A binder for the nitrogen regulatory protein P-II from Clostridia faces a mixed chemical problem. The site combines strands rich in nonpolar side chains, which can be buried, with loops whose backbone groups need hydrogen bonds from either water or a partner. Here a 63-residue helical minibinder approaches it with its first and third helices.

Target sequence: MDMNLMLIIVQENDAESLASAFKRSQIQATRIDAKGLVSSRKLNVFLVGTERTDEVLQLVSSNCKERAMEIEDQEYNGHMFVDVQKTIVIGGATIFILGEARLMKVKGGCCGD

Starting binder: SPEEREIARLYRELMPALARLIAGIEKRRAKRTIERAAKRLAKFSDEDADYASVFLQVAEKFS

This is the structural model for those sequences.
Amino acid sequence: MDMNLMLIIVQENDAESLASAFKRSQIQATRIDAKGLVSSRKLNVFLVGTERTDEVLQLVSSNCKERAMEIEDQEYNGHMFVDVQKTIVIGGATIFILGEARLMKVKGGCCGD
Amino acid sequence: SPEEREIARLYRELMPALARLIAGIEKRRAKRTIERAAKRLAKFSDEDADYASVFLQVAEKFS
């Protein structure tokens, strides 16, 4: 049995989806609200101690994908602010394997070192 | 690069210290290690600074 302690950092947008996925799979996770130093954005931290490391990785990959999102914004054109649409990337997760000093990032649905 | 090696070293120091703190093993020493290493880590990239902030917040929760 290989037990891993994982610190999983996700964006606020994906936190409830991930928490629900852990619950449905009967994976215990401790949730910690945190704030990024530079970004000041809210981060959600999950601490998971489990033998089911591959399953946790699959759940994170499935629920925290980086994806494009279209938003409305405003730009100043020298005279007035005009509405524009922008595409931003949201989501993604970072997974630290504590004790073994491993880092994994979830981007386009894959996890890797 | 010497910078990349230092960043990697800081993560290798932080991960076991976080595990020890959460497990309640040598908590004062683990917390001091996390605080020192995270403060150094925060001076590199914006991404490293955000992670360092998370590590410090976790360390306070489990002290």
């Amino acid at each position: 049995m290989d037990m891993n302690l994982m610190l999983i950092i996700v964006q606020e947008n994906d936190a409830e989806s991930l928490a629900s996925a852990f619950k449905r799979s009967q994976i215990q996770a401790t949730r910690i609200d945190a704030k990024g130093l530079v970004s000041s954005r809210k981060l959600n931290v999950f601490l998971v101690g489990t033998e089911r490391t591959d399953e946790v990785l699959q759940l994170v990959s499935s629920n925290c994908k980086e994806r494009a999102m279209e938003i409305e914004d405003q730009e100043y054109n020298g005279h007035m602010f005009v509405d524009v649409q922008k595409t931003i990337v949201i989501g993604g997760a970072t997974i630290f394997i504590l004790g073994e000093a491993r880092l994994m990032k979830v981007k386009g649905g894959c996890c890797g070192d | 690069s010497p910078e990349e090696r230092e960043i990697a070293r800081l993560y290798r120091e932080l991960m076991p210290a976080l595990a020890r703190l959460i497990a309640g093993i040598e908590k004062r020493r683990a917390k001091r290690t996390i605080e020192r290493a995270a403060k150094r880590l925060a001076k590199f990239s914006d991404e490293d600074a955000d992670y360092a902030s998370v590590f410090l917040q976790v360390a306070e929760k489990f002290s």

All structures and binding outcomes here are computational estimates, and none has been measured. Each round modifies the baseline, the best design so far.

Round 1 makes D46E/D50K in the third helix. Binder Asp46 rests against target Val38, while Asp50 lies along the Gly36–Ser39 loop and hydrogen-bonds to its backbone. Predicted binding is about the same, and the baseline stands. Neither new residue keeps a steady contact, though binder Phe55 gains target Leu7. The contacts do not explain why losing the loop bonds costs so little.

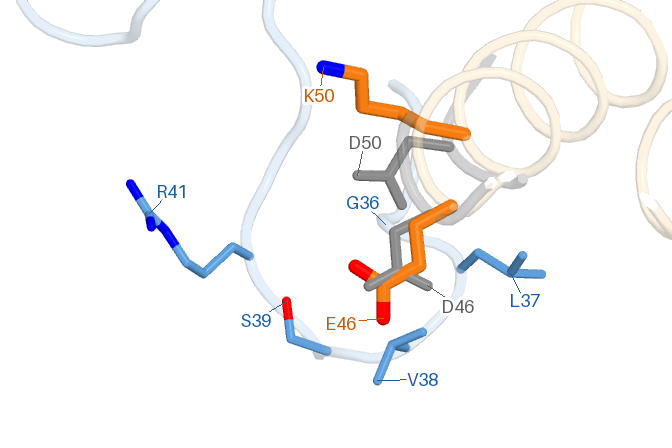
D46E/D50K near target Gly36–Ser39 and Arg41, with old side chains gray, new ones orange and target residues blue. These views use one predicted model apiece and draw its polar contacts as dashes; some don't hold up in repeat predictions, and the text doesn't count them.

Round 2 introduces A49F where the binder's alanine grazes target Leu37 and Val38. This is expected to hurt badly and is dropped. Phe49 finds no stable partner, binder Asp46 leaves Val38, and binder Glu47 loses its salt bridge to target Lys105. The rigid ring may disturb how the helix sits.

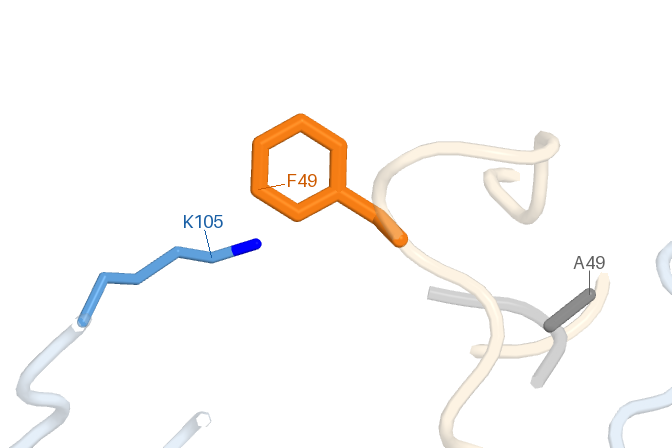
A49F with target Lys105, the old binder overlaid on the new pose.

Round 3 tries P16E in the first helix, where the proline only brushes target Gly99. The change is predicted to improve binding and enters the baseline. Glu16 lies against target Leu98, which binder Leu18 and Ala19 release. Binder Met15 trades target Ala101 for Leu5 and Leu7, and Phe55 also reaches Leu7. Removing a proline, which lacks the amide hydrogen for helical bonding, plausibly lets the helix settle differently.

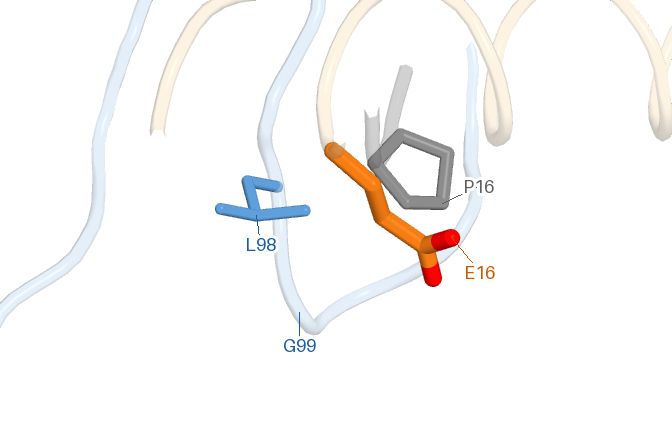
P16E beside target Leu98 and Gly99.

In round 4, A19E replaces a binder alanine in marginal contact with target Leu5 and Leu98. No appreciable effect is predicted, so alanine stays. Glu19 does pack against Leu98, but an added contact need not bring an advantage.

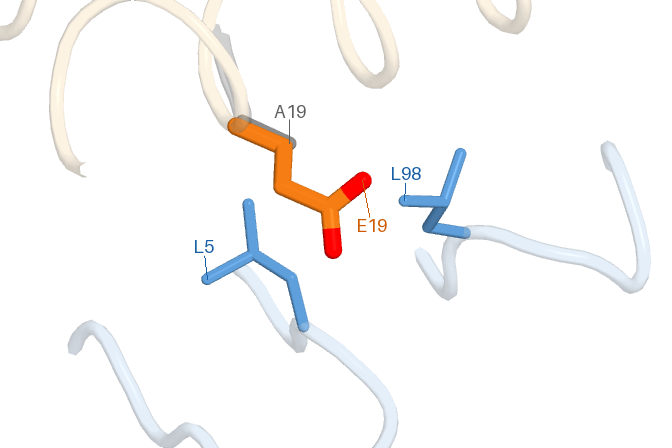
A19E with target Leu5 and Leu98.

Round 5 makes D50E. The binder's aspartate touches target Gly36 and Val38 and hydrogen-bonds to the backbone of Leu37, Val38 and Ser39, with a further bond to Ser39. The variant is predicted to bind more tightly and becomes the baseline. Glu50 keeps the same partners, so the contacts alone offer no explanation. Its extra methylene may let the carboxylate meet the loop's amide groups with less strain.

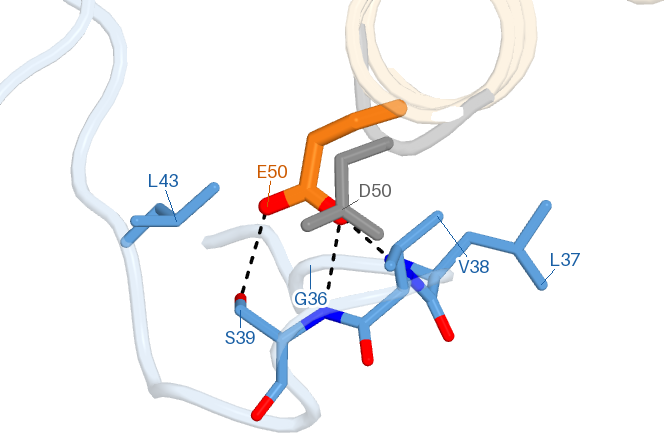
D50E among target Gly36–Ser39 and Leu43.

Round 6 pairs R12P/E16T in the first helix. Binder Arg12 has no persistent contact, and Glu16 leans on target Leu98. The pair is level with the baseline by the score and is not kept. Pro12 meets target Ala101, while Thr16 only skims Leu98. Unless these effects cancel, the earlier gain may owe more to losing Pro16 than to glutamate itself.

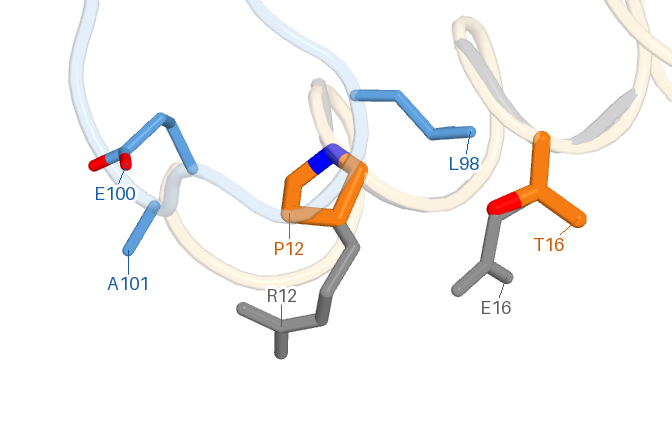
R12P/E16T near target Leu98, Glu100 and Ala101.

Round 7 tests E50Y/F62M, altering the binder's loop-bonding glutamate and a phenylalanine that covers target Ile32 and Leu47. The pair is predicted to impair binding and is set aside. Met62 retains both partners. Tyr50 packs against target Gly36, Leu37 and Leu43 without the hydrogen bonds, and binder Asp46 loses Val38. The missing bonds may contribute, but round 1 tolerates their loss, so the ring's bulk or Met62 could be responsible.

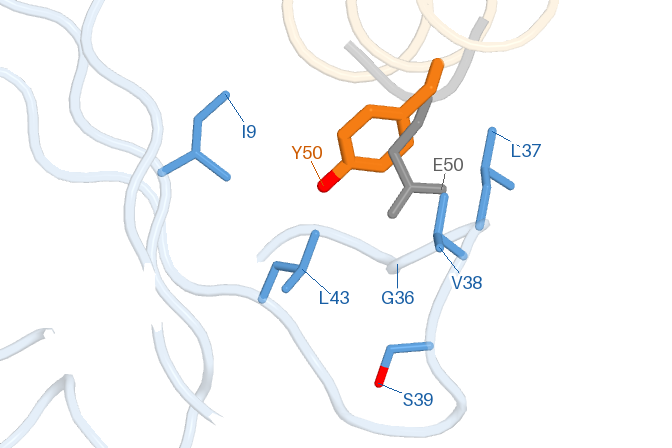
E50Y with target Ile9, Gly36–Ser39 and Leu43.

Round 8 brings D48H to a third-helix position with no lasting target contact. The prediction scarcely moves, and Asp48 remains. Histidine likewise engages nothing, consistent with a position outside the interface.

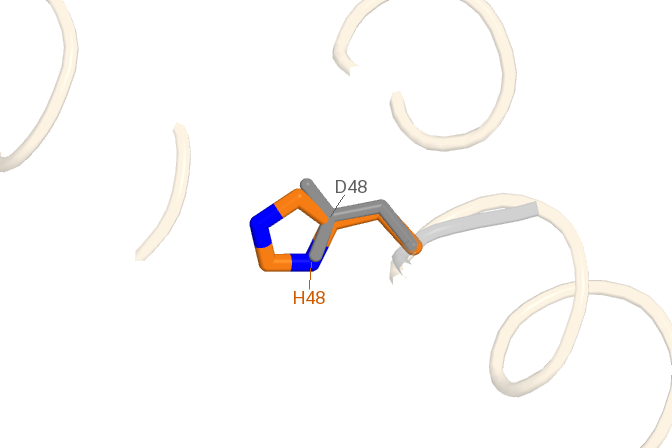
D48H, with no target residue near enough to draw.

Round 9 applies K61H where the binder's lysine lies against target Ile32. Binding is expected to be similar, leaving the baseline intact. His61 preserves the contact, suggesting that either a ring or lysine's hydrocarbon stem can cover this spot.

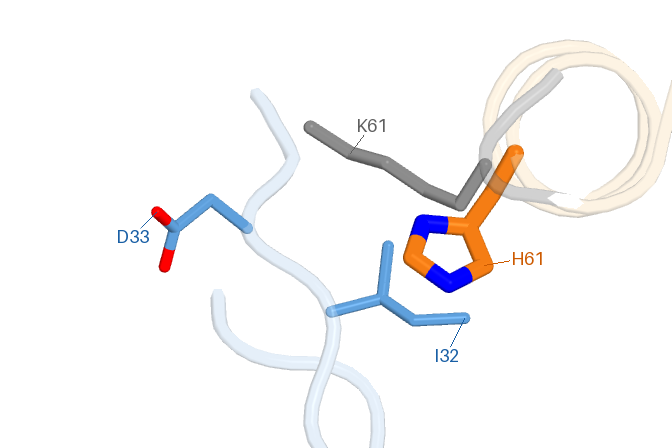
K61H beside target Ile32 and Asp33.

In round 10, L18Y replaces a first-helix leucine that contacts target Leu5. The variant is predicted to bind far more weakly and is discarded. Tyr18 touches target Leu7 instead, while binder Met15 loses Ile97 and binder Val58 loses Leu47. The larger, hydroxyl-bearing ring probably disrupts nonpolar packing shared by both helices.

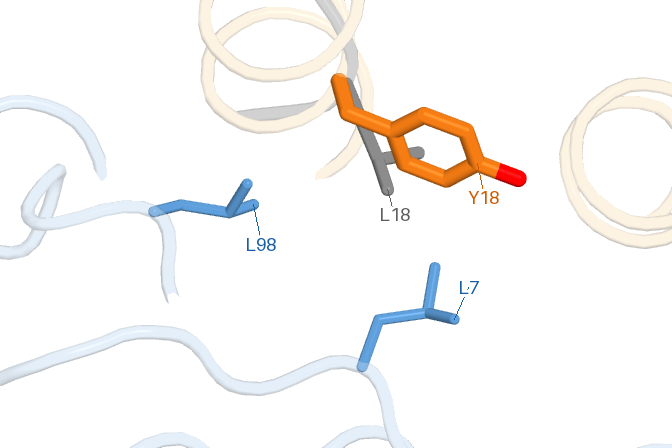
L18Y with target Leu7 and Leu98, the old binder overlaid on the new pose.

Round 11 combines Y51R/S53A. Binder Tyr51 packs against target Ile9, Thr94, Phe96 and Leu103 and hydrogen-bonds to Thr94; Ser53 touches Leu37. The combination is inferior by the score and is not retained. Ala53 still meets Leu37, but Arg51 keeps only Phe96 and Leu103. Binder Met15 also loses Ile97, and Glu50 its bond to the Leu37 backbone. A charged group in this largely nonpolar patch is the likelier cause, though the changes are not separated.

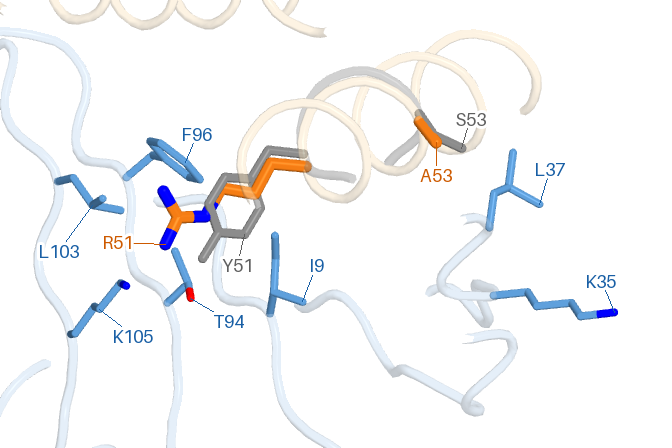
Y51R/S53A amid target Ile9, Lys35, Leu37, Thr94, Phe96, Leu103 and Lys105.

Round 12 makes M15Q in a binder residue that spans target Leu5, Leu7, Phe96, Ile97 and Leu98. The change is expected to hurt, so methionine stays. Gln15 holds Phe96 and Leu98 and hydrogen-bonds to the Ile97 backbone, but gives up Leu5 and Leu7 as neighboring contacts rearrange. The new bond apparently cannot repay the lost hydrophobic burial.

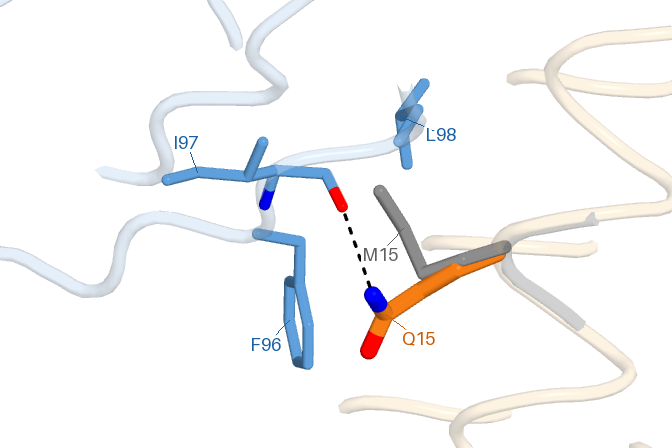
M15Q with target Phe96, Ile97 and Leu98, the old binder overlaid on the new pose.

Round 13 tries Y51L/K61M, changing the binder tyrosine bonded to target Thr94 and the lysine on Ile32. Weaker binding is predicted, and the pair is dropped. Met61 keeps Ile32. Leu51 touches Thr94 and Phe96 but lacks Ile9, Leu103 and the hydrogen bond, and binder Met15 again loses Ile97. Together with round 11, this suggests that tyrosine's reach and hydroxyl matter, although neither round isolates it.

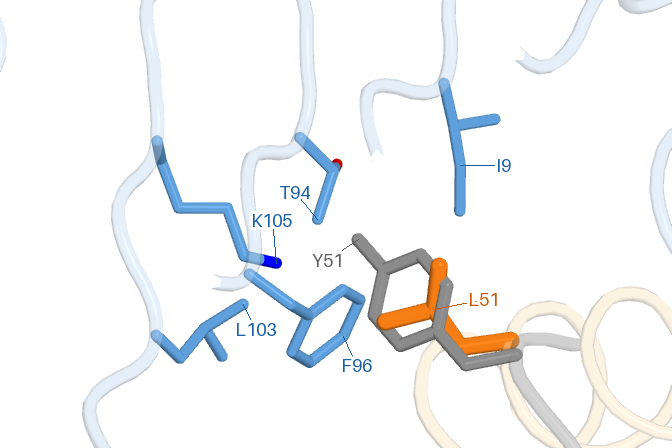
Y51L near target Ile9, Thr94, Phe96, Leu103 and Lys105.

Round 14 introduces I22F at another first-helix contact with target Leu5. This is predicted to impair binding, and isoleucine is kept. Phe22 touches both Leu5 and Leu47, but the pose shifts and binder Val58 loses Leu47. The ring seems to gain its contact at a neighbor's expense.

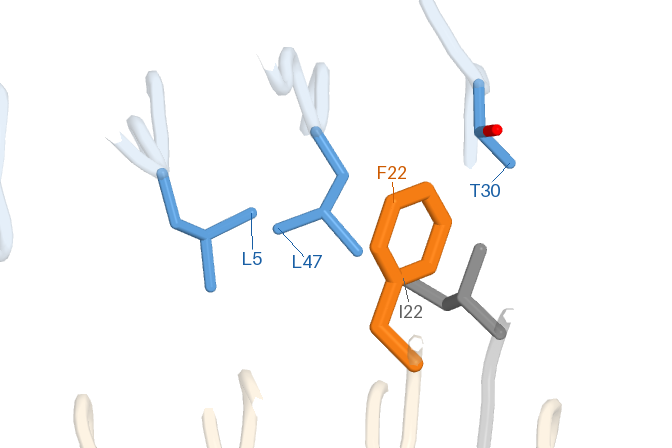
I22F with target Leu5, Thr30 and Leu47.

Round 15 makes V58A, where the binder's valine nestles among target Ile32, Val45 and Leu47. The variant is inferior by the score and goes no further. Ala58 only grazes Ile32. Binder Glu50 gains target Leu43 and Val54 gains Val45, but removing two methyl groups probably leaves this hydrophobic patch underfilled.

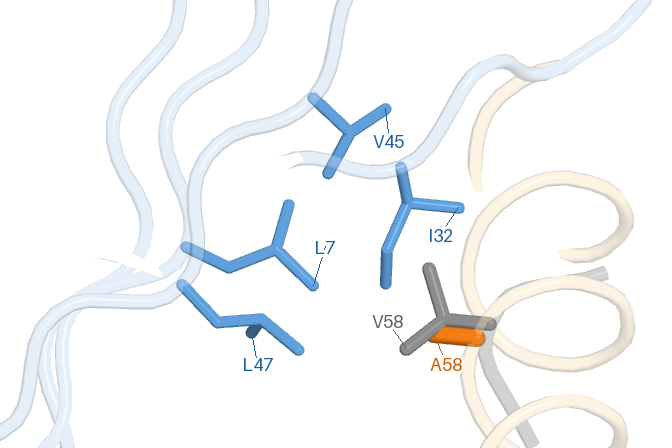
V58A among target Leu7, Ile32, Val45 and Leu47.

Round 16 joins A49K/F62L. Binder Ala49 lightly touches target Leu37, and Phe62 covers Ile32 and Leu47. The pair is expected to help and becomes the baseline. Lys49 packs against Leu37 and Val38, while Leu62 keeps only Leu47. Unlike the ring in round 2, flexible lysine may lay its stem along the loop with its charge in water, though either change could supply the gain.

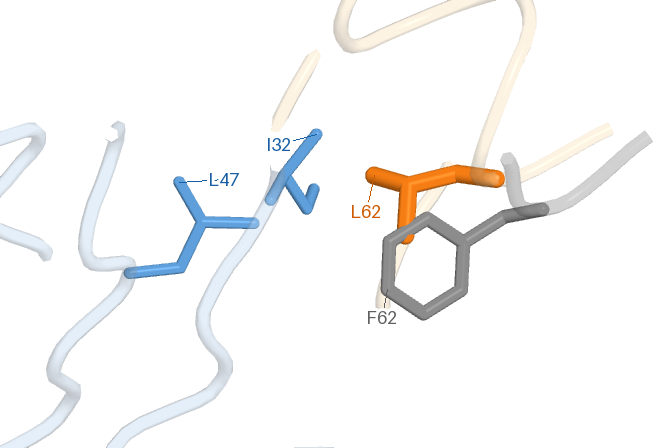
F62L beside target Ile32 and Leu47.

The best design overall carries P16E/A49K/D50E/F62L. It has a confidently modelled interface and is predicted to bind far more tightly than the starting binder.

Final binder: SPEEREIARLYRELMEALARLIAGIEKRRAKRTIERAAKRLAKFSDEDKEYASVFLQVAEKLS

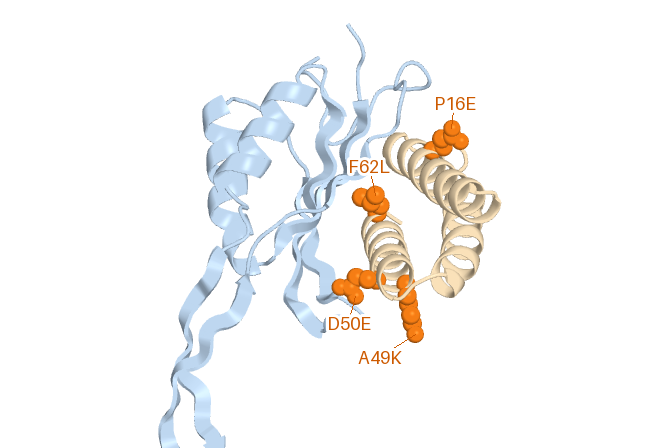
The final complex, with the target pale blue, the binder pale orange and the changed side chains as orange spheres.

For this target, the predictions favor closely fitted nonpolar side chains over the strands: binder Met15 reaching from target Leu5 and Leu7 to Phe96–Leu98, Leu18 and Ile22 on Leu5, and Val58 against Ile32, Val45 and Leu47. They appear to favor tyrosine at binder position 51, covering Ile9 and Phe96 while bonding to Thr94. At the target's Gly36–Ser39 loop, they prefer glutamate to aspartate at binder position 50, with Lys49 and Leu62 supported only as a pair. Binder positions 19, 48 and 61 tolerate the single changes tried. The predictions argue against proline at 16, aromatic rings at 18, 22 and 49, a polar amide at 15 and a smaller side chain at 58.